Nanobody mutations against an SRPBCC family protein

The target is an SRPBCC family protein from bacteria of the Terrabacteria group, and the binder is a nanobody.

Target sequence: MSDSKKPTWSASGVVDAPPKEVWKALVRFLEQSGLGKVTVDEAERRVSLQGEWWYRGEHIVKDHNGGSLIQYRVYNIAPGTTRWMVPLFAPSKGKLREQFQDLLRTLGQTLRAGARYRPSKISSE

Starting nanobody: EVQLVESGGGVVQPGRSLRLSCAASGYNLLFVIMSWVRQAPGKGLEWIGDIPGNDITNYNPSLKSLVTISRDDSTNTLYLQMNSLRAEDTAIYYCAKWKGRKPSDIELWGKGTLVTVSS

In silico complex, binder last:
């Protein structure tokens, strides 16, 4: 039995700016991207971008030692009849990493703050 | 709100090369399967090739030596490079998005861009 609540890929990044500022910039960037439907949960500082087939990306911004931790999770939300096909066509983990690293770089440049990628484990590394 | 816009068509001489662009909005090309299709005057649709998110492109065998499909993730833009153009390559060229359920299903078409190969 598959657990559709588990992400197919996850990563985190650190941005050396206050969470409120990182949150505002992140939401604005995703909303202005025009790359899917954006849903915002301000109370949880969670923003999601959802495509038309399988992709759902969620970002959560948390306080991290005076800066911000961004947790990024990718979900496969394809209907049950096509979910099995997604691995045959979906981008590699390397492509997902590059896209997330580009986002972190953009946030760092916009906020004039350091930004760095952390591999899929949020609590270690 | 979802749109595909092809560009880069025009009149070119035989033997020349041409690159077409397809700008997408409303969805990220990385997470869908895209293709190029063309229609010559008085003819049916001819599939040129597909590019999924994993970049394993597939081409119409009769065209594979003449075309290259690529994607620029940073600009959300799909490209079709065509070389050694001939009069029979005169057609309206479309980019298309598949339904995402099966690779053979087309969900959304662009407006098309006309390529005329004429001496």
């Amino acid at each position: 039995m598959s657990d559709s609540k588990k992400p197919t890929w996850s990563a985190s990044g650190v941005v050396d700016a206050p969470p409120k500022e990182v949150w505002k910039a992140l939401v604005r960037f995703l909303e202005q991207s025009g790359l899917g439907k954006v849903t915002v949960d301000e109370a949880e500082r969670r923003v999601s971008l959802q495509g038309e087939w399988w992709y759902r990306g969620e970002h959560i911004v948390k306080d991290h030692n005076g800066g911000s931790l961004i947790q990024y999770r990718v979900y496969n939300i394809a209907p049950g009849t096509t979910r099995w096909m997604v691995p045959l066509f979906a981008p590699s983990k390397g492509k997902l990493r590059e896209q997330f690293q580009d986002l972190l770089r953009t946030l760092g440049q916009t906020l004039r703050a350091g930004a760095r990628y952390r591999p899929s484990k949020i609590s270690s590394e | 709100e979802v749109q595909l816009v092809e560009s880069g068509g025009g009149v070119v001489q035989p033997g020349r090369s041409l690159r077409l662009s397809c700008a997408a909005s409303g969805y990220n090309l990385l997470f869908v399967i895209m293709s190029w299709v063309r229609q010559a005057p008085g003819k049916g649709l001819e599939w040129i090739g597909d590019i999924p998110g994993n970049d394993i492109t597939n081409y119409n065998p009769s065209l594979k030596s003449l075309v290259t499909i690529s994607r620029d993730d940073s600009t959300n833009t799909l490209y079709l490079q065509m070389n050694s153009l001939r009069a029979e390559d005169t057609a309206i060229y479309y980019c298309a998005k598949w339904k995402g359920r099966k690779p053979s299903d087309i969900e959304l078409w662009g407006k098309g861009t006309l390529v005329t190969v004429s001496s």

The site on the target is built mainly from loops and helices. It includes the loop around Gly34 and Leu35, acidic Glu52 beside the aromatic run Trp53, Trp54 and Tyr55, and a partly helical stretch carrying Phe89, Pro91 and Lys95. The starting nanobody meets it chiefly through its first two binding loops, CDR1 and CDR2, with some help from CDR3 and the framework. Numbering runs sequentially along each chain and follows no antibody scheme.

All structures and binding changes here are computed, not measured. Each candidate is made from the best design so far, called the parent, and compared with it.

1. This candidate has leucine in place of Tyr27, a CDR1 residue that only grazes the target's Gly34, Leu35 and Gly36. Applied to the starting design, the mutation is predicted to favor binding strongly, and the candidate becomes the parent. Leu27 rests against the target's Glu52, as do the binder's Val2 and Lys97, while Ile33 gains contact with the target's Trp53. Salt bridges from the binder's Asp55 to Lys95 and from its Lys97 to Glu52 disappear, but its Arg71 also escapes the like charge of Lys95. The smaller side chain may let this part of the interface settle more closely.

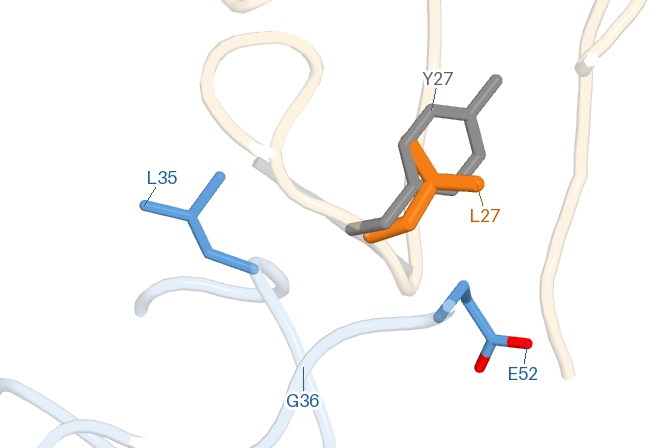
Leucine (orange) in place of Tyr27 (gray), with the target's Leu35, Gly36 and Glu52 in blue. In every panel, a dashed line is a polar contact in that particular model; the text goes by what most predictions agree on, which may be fewer bonds.

2. CDR1 receives aspartate in place of Gly26 and leucine in place of Val32. Gly26 shares a backbone hydrogen bond with the target's Gly34, and Val32 brushes the target's Glu52 and Trp53. Relative to the parent, the pair is expected to bind far worse and is dropped. Asp26 keeps the bond, but Leu32 finds no stable contact, and the target's Glu52 loses the binder's Val2 while gaining its Glu107 as a like-charged neighbor. Either mutation could be shifting the loop.

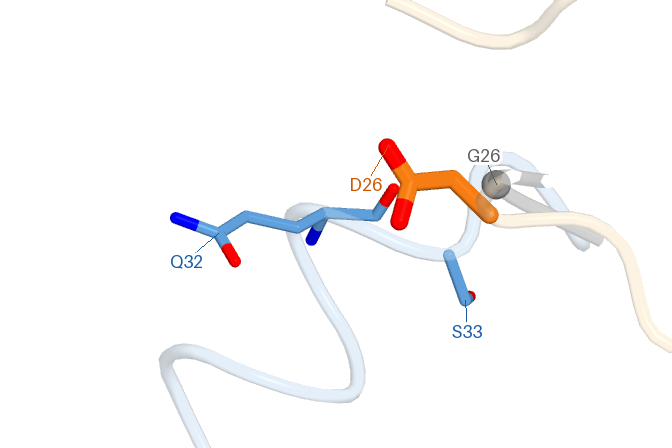
Aspartate in place of Gly26 near the target's Gln32 and Ser33, with the parent laid onto the new pose.

3. Next comes phenylalanine in place of Leu27, which lies against the target's Glu52. In the predictions, this candidate underperforms the parent by a wide margin, so leucine stays. Phe27 makes a backbone hydrogen bond with the target's Gly34, but binder positions 2, 27 and 97 all stop packing against Glu52, and Gly100 loses its hydrogen bond to the target's Thr82. In this setting, a rigid ring seems to fit less well than leucine.

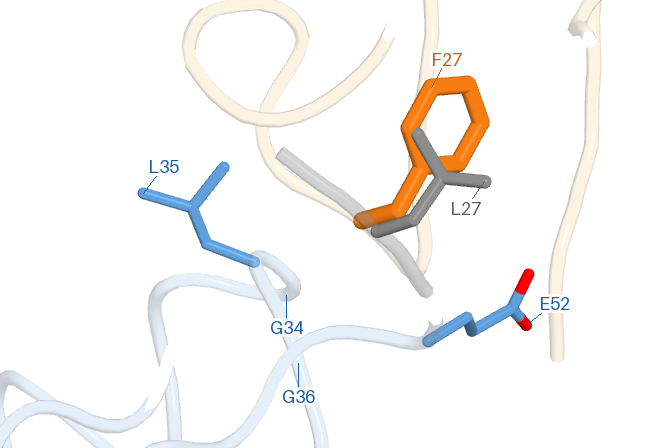
Phenylalanine in place of Leu27, with the target's Gly34, Leu35, Gly36 and Glu52.

4. Consider aspartate in place of Phe31 in CDR1. The ring nestles among the target's Trp54, Tyr55, Pro91 and Leu96, and the residue's backbone hydrogen-bonds to Trp54. Applied to the parent, the mutation strongly disfavors predicted binding and is discarded. No reliable bound structure emerges. A likely reason is that aspartate cannot fill this hydrophobic pocket and would have to shed water with no opposite charge to compensate.

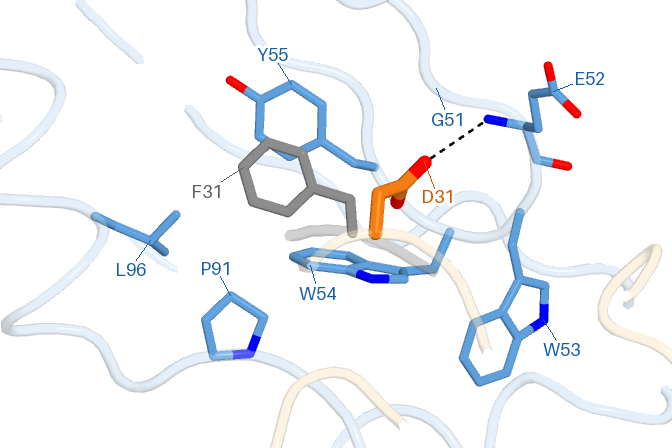
Aspartate in place of Phe31, with target residues including Trp54, Tyr55, Pro91 and Leu96.

5. In CDR3, glycine goes in place of Asp105, which has no lasting contact with the target. Relative to the parent, the candidate is predicted to bind worse, so Asp105 remains. Gly105 makes no stable contact either, although the binder's Gly100 loses its hydrogen bond to the target's Thr82. Direct contacts do not explain the result, but glycine may loosen the loop.

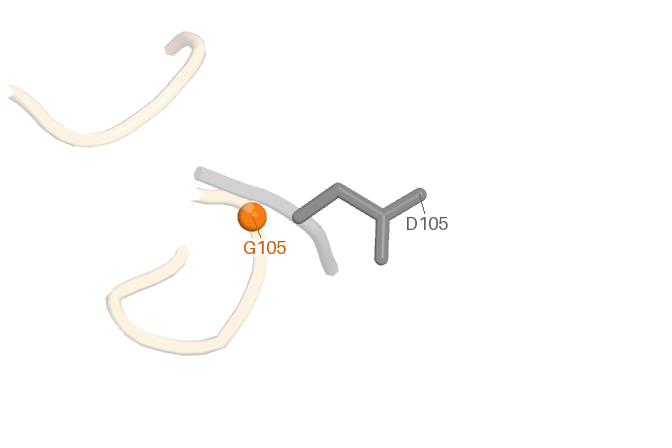
Glycine in place of Asp105, with no target residue near enough to draw.

6. This candidate has isoleucine in place of Val32 and aspartate in place of Ile33. Val32 lightly touches the target's Glu52 and Trp53, while Ile33 presses against the target's Trp53 and Phe89. The pair falls far short of the parent in modelled binding and is set aside. Its placement is too uncertain to assign contacts. A charge beside two aromatic rings is the more plausible culprit, though this candidate alone cannot separate the mutations.

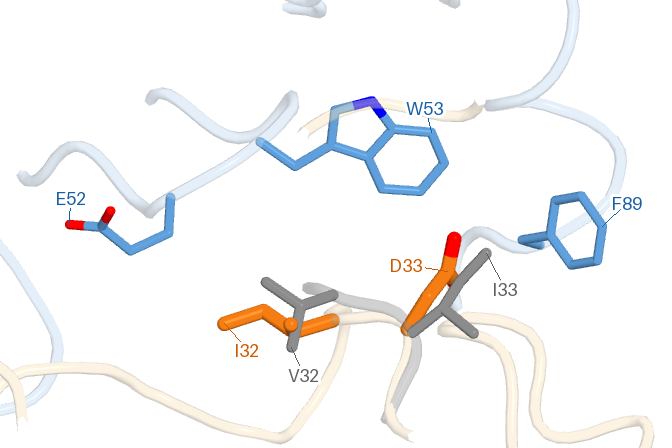
Isoleucine in place of Val32 and aspartate in place of Ile33, laid onto the parent's pose beside the target's Glu52, Trp53 and Phe89.

7. CDR3 takes methionine in place of Lys99 and glutamine in place of Pro103. Neither original residue touches the target consistently. Applied to the parent, the mutations are roughly neutral for predicted binding and are not kept. Met99 reaches the target's Trp53 and Met85, while Gln103 finds no steady partner. An added hydrophobic contact does not guarantee a better prediction.

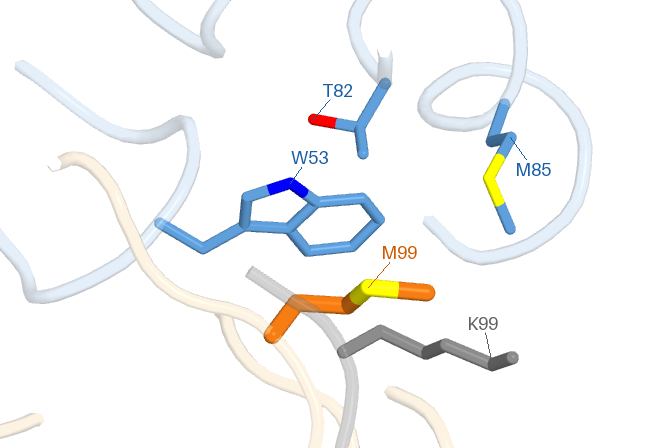
Methionine in place of Lys99, with the target's Trp53, Thr82 and Met85.

8. Now isoleucine in place of Val32 appears alone, where valine skims the target's Glu52 and Trp53. Relative to the parent, it is expected to bind about the same, and valine stays. Ile32 leans on Glu52 without evident benefit. Since the extra carbon is tolerated, the loss in candidate 6 most likely comes from Asp33.

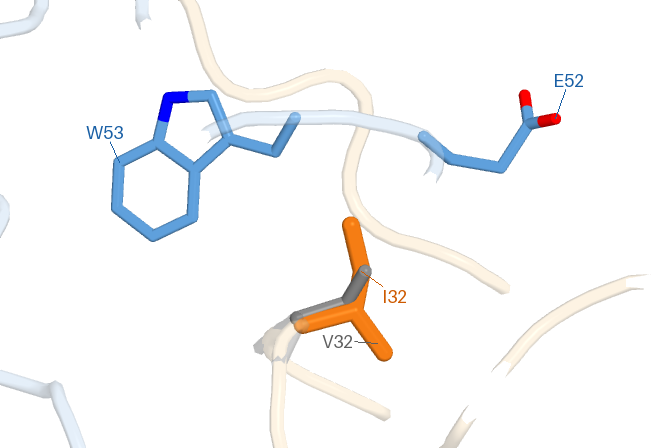
Isoleucine in place of Val32, with the target's Glu52 and Trp53.

9. Here we have isoleucine in place of Leu27 and phenylalanine in place of Gly53. Leu27 contacts the target's Glu52, and Gly53 in CDR2 bonds backbone to backbone with the target's Phe89. The candidate is computed to underperform the parent severely, and neither mutation is retained. There is no trustworthy complex to inspect. A bulky ring at position 53 could block the close approach of the backbones, although isoleucine may also contribute.

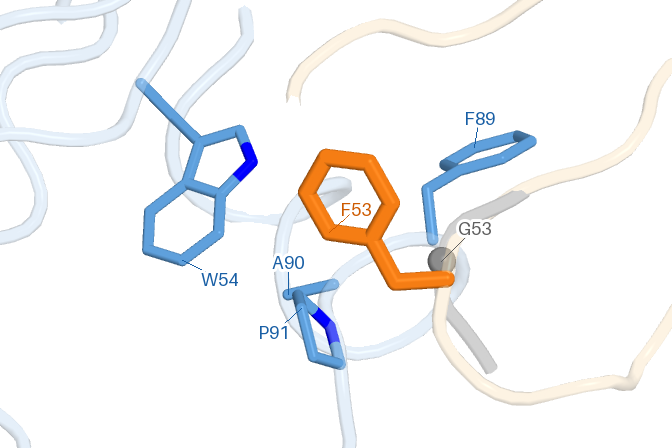
Phenylalanine in place of Gly53, with the target's Trp54, Phe89, Ala90 and Pro91.

10. The mutation is arginine in place of Gly100, a CDR3 residue whose backbone hydrogen-bonds to the target's Trp53 and Thr82. Applied to the parent, it is predicted to disfavor binding, so glycine stays. Arg100 trades those bonds for packing against Thr82. Elsewhere, the binder's Arg101 gains contact with the target's Phe89, and Leu30 loses the target's Lys95. Glycine may permit a backbone shape that arginine holds less easily.

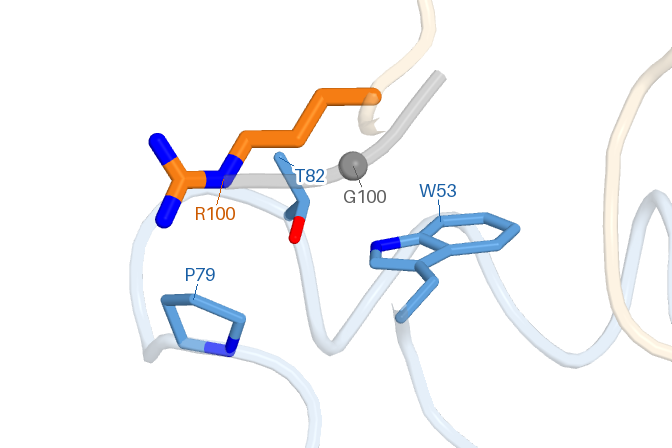
Arginine in place of Gly100, with the target's Trp53, Pro79 and Thr82.

11. This candidate carries asparagine in place of Arg101 and aspartate in place of Glu107, both in CDR3. The backbone of Arg101 hydrogen-bonds to the target's Thr81, while Glu107 has no steady partner. Relative to the parent, the pair is predicted to bind better, and both mutations are carried forward. Asn101 lies against the target's Trp53 and Phe89, Asp107 makes no stable contact, and Gly100 gives up its bond to the target's Thr82. The shorter side chain at 101 plausibly fits the aromatic patch better, but neither mutation is tested alone.

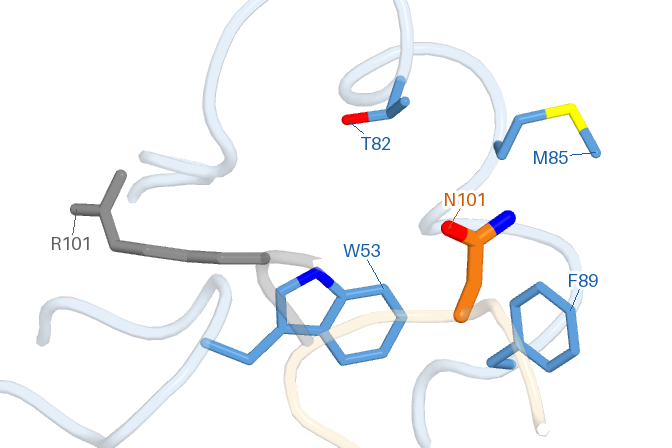
Asparagine in place of Arg101 near the target's Trp53, Thr82, Met85 and Phe89, with the earlier binder laid onto the new pose.

12. In CDR2, methionine goes in place of Asn54. This asparagine hydrogen-bonds to the backbone of the target's Leu88, and it meets the target's Phe89 through both packing and a backbone bond. In predicted binding, the candidate trails the parent by a long way and is dropped. The complex cannot be modelled with confidence. Methionine is longer and lacks the amide, so it probably breaks the bond to Leu88 and unsettles the loop.

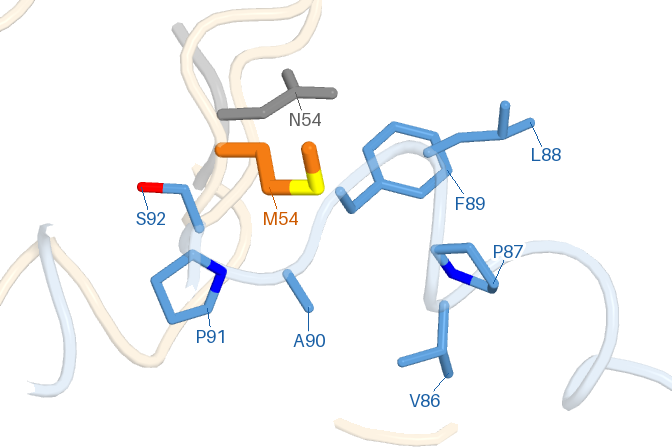
Methionine in place of Asn54, beside the target's stretch from Val86 to Ser92.

13. Next are tyrosine in place of Leu27 and proline in place of Asn101. Leu27 touches the target's Glu52, and Asn101 touches the target's Trp53 and Phe89. Applied to the parent, the pair favors computed binding, and this candidate becomes the parent. Pro101 fits against the target's Trp53, Thr82, Met85 and Phe89. Tyr27 now packs against Glu52 and shares a backbone bond with the target's Gly34. The binder's Lys97 swaps a hydrogen bond to the backbone of Glu52 for a salt bridge, although Asp107 brings a like charge nearby. Proline's compact nonpolar ring may drive the gain, given that leucine beats tyrosine in candidate 1, but the two effects are not separated.

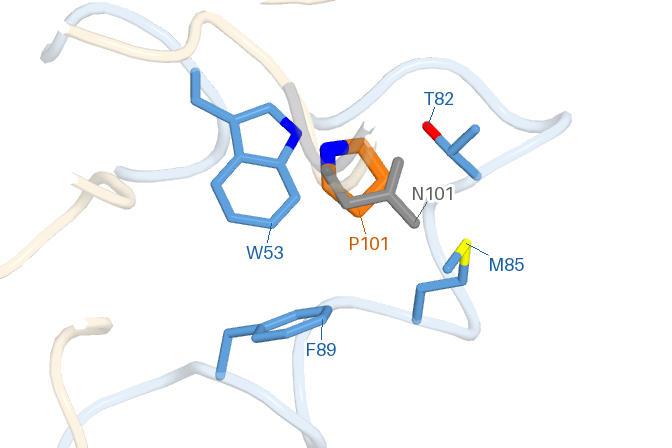
Proline in place of Asn101, with the target's Trp53, Thr82, Met85 and Phe89.

14. This candidate has leucine in place of Tyr27 and valine in place of Gly53. Tyr27 engages the target's Gly34 and Glu52, while Gly53 pairs with the backbone of the target's Phe89. Relative to the parent, it is expected to bind far worse, and the parent stands. No dependable binding arrangement is found. Since leucine serves well at 27 in earlier parents, suspicion falls on crowding at 53, as in candidate 9, though Gly53 is never changed alone.

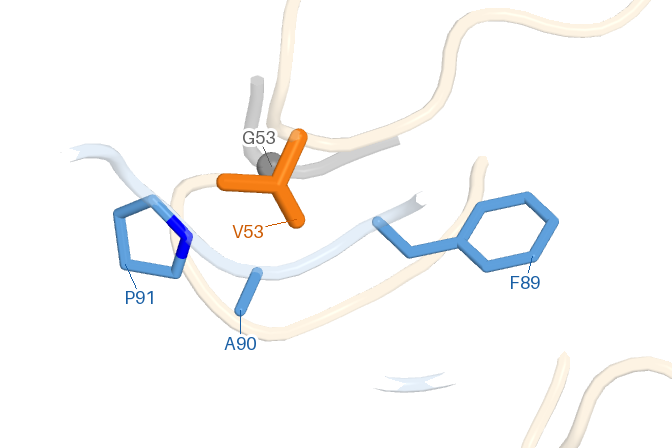
Valine in place of Gly53, with the target's Phe89, Ala90 and Pro91.

15. Methionine in place of Asn54 is now paired with tyrosine in place of Gly100. Asn54 holds the target's Leu88 and Phe89, whereas Gly100 in this parent only grazes the target's Trp53. The candidate is predicted to underperform the parent heavily and is not kept. Its position on the target is unresolved. Candidate 12 suggests that losing Asn54 is enough to explain this, which leaves the effect of tyrosine unknown.

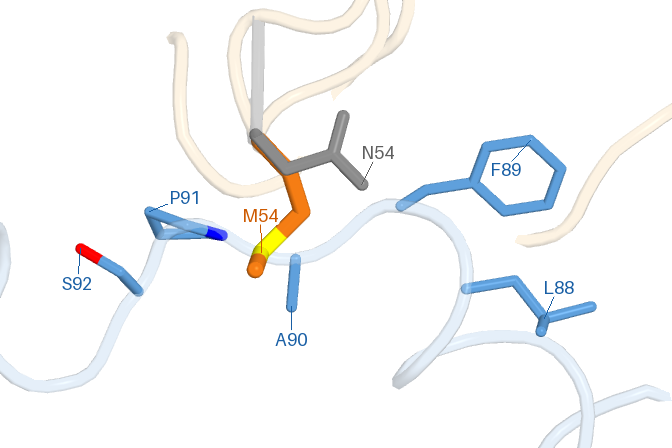
Methionine in place of Asn54, laid onto the parent's pose beside the target's Leu88 to Ser92.

16. CDR1 takes serine in place of Asn28, which rests on the target's Leu35 and shares a backbone hydrogen bond with it. Applied to the parent, the mutation is about neutral for modelled binding, so asparagine stays. Ser28 preserves both interactions, presumably because another small polar residue can present the same backbone.

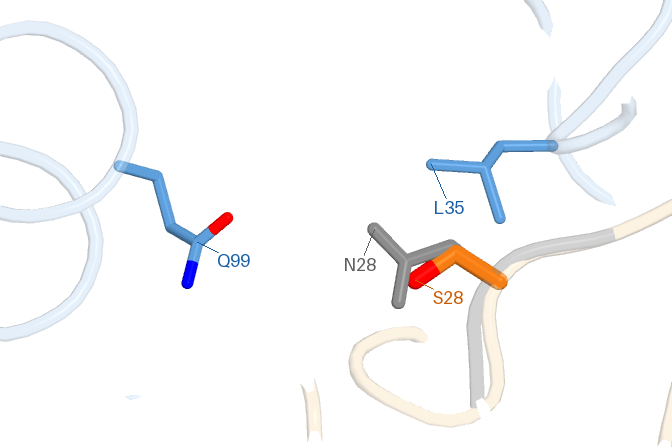
Serine in place of Asn28, with the target's Leu35 and Gln99.

17. Take tyrosine in place of Gly26, whose backbone bonds with that of the target's Gly34. Relative to the parent, this candidate is predicted to bind far worse and is discarded. Tyr26 keeps that bond and adds both a backbone bond and packing with the target's Gly36. However, the binder's Tyr27 and Asn28 lose their backbone bonds to Gly34 and Leu35, and Val2 leaves the target's Glu52. The large residue appears to gain its contacts by displacing its neighbors.

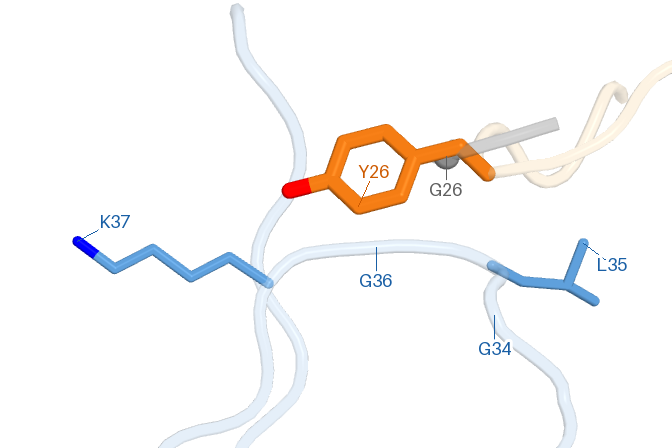
Tyrosine in place of Gly26, with the target's Gly34, Leu35, Gly36 and Lys37.

18. Glutamate goes in place of Phe31, the ring seated among the target's Trp54, Tyr55, Pro91 and Leu96. In computed binding, the candidate ranks far below the parent, so phenylalanine remains. As with aspartate, no credible bound structure results. The longer side chain apparently does not offset the cost of putting a carboxylate in a hydrophobic pocket.

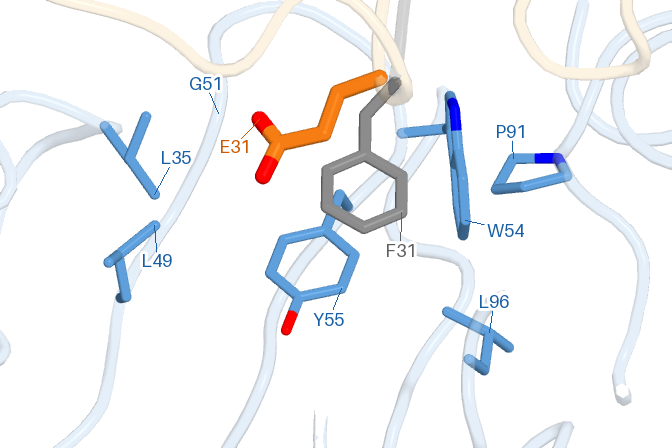
Glutamate in place of Phe31, with target residues including Trp54, Tyr55, Pro91 and Leu96.

The best design overall is candidate 13, which has a confidently modelled interface and is predicted to bind far better than the start. Because position 27 returns to tyrosine, its only net changes are proline in place of Arg101 and aspartate in place of Glu107.

Final nanobody: EVQLVESGGGVVQPGRSLRLSCAASGYNLLFVIMSWVRQAPGKGLEWIGDIPGNDITNYNPSLKSLVTISRDDSTNTLYLQMNSLRAEDTAIYYCAKWKGPKPSDIDLWGKGTLVTVSS

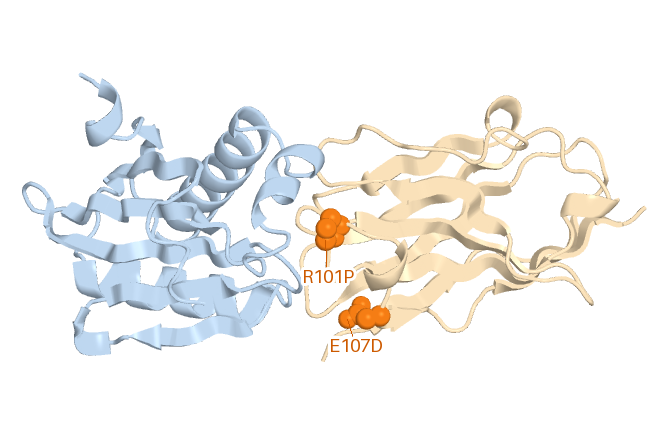
The final complex, with the target in pale blue, the binder in pale orange, and the changed side chains Pro101 and Asp107 as orange spheres.

Against this target, the predictions favor nonpolar side chains on the hydrophobic surfaces. The binder's Phe31 fills the pocket formed by the target's Trp54, Tyr55, Pro91 and Leu96. Ile33 and a compact residue at 101, proline in the best design, cover the target's Trp53 and Phe89. Around these, the binder's Lys97 and Asp73 form salt bridges with the target's Glu52 and Lys95, respectively.

They also favor close backbone pairing. Gly26 and a small polar residue at 28 suit the target's loop at Gly34 and Leu35, while Asn54, probably together with Gly53, suits the target's Leu88 and Phe89. Binder position 27 does best when it packs against Glu52, as leucine does in the earlier parents and tyrosine does in the final design.

The changes to avoid are acidic residues at 31 and probably 33, bulk at 26 and probably 53, phenylalanine at 27, and loss of the amide at 54. In CDR3, arginine at 100 and glycine at 105 also lower predicted binding, and the latter shows that a residue can matter without a steady contact of its own.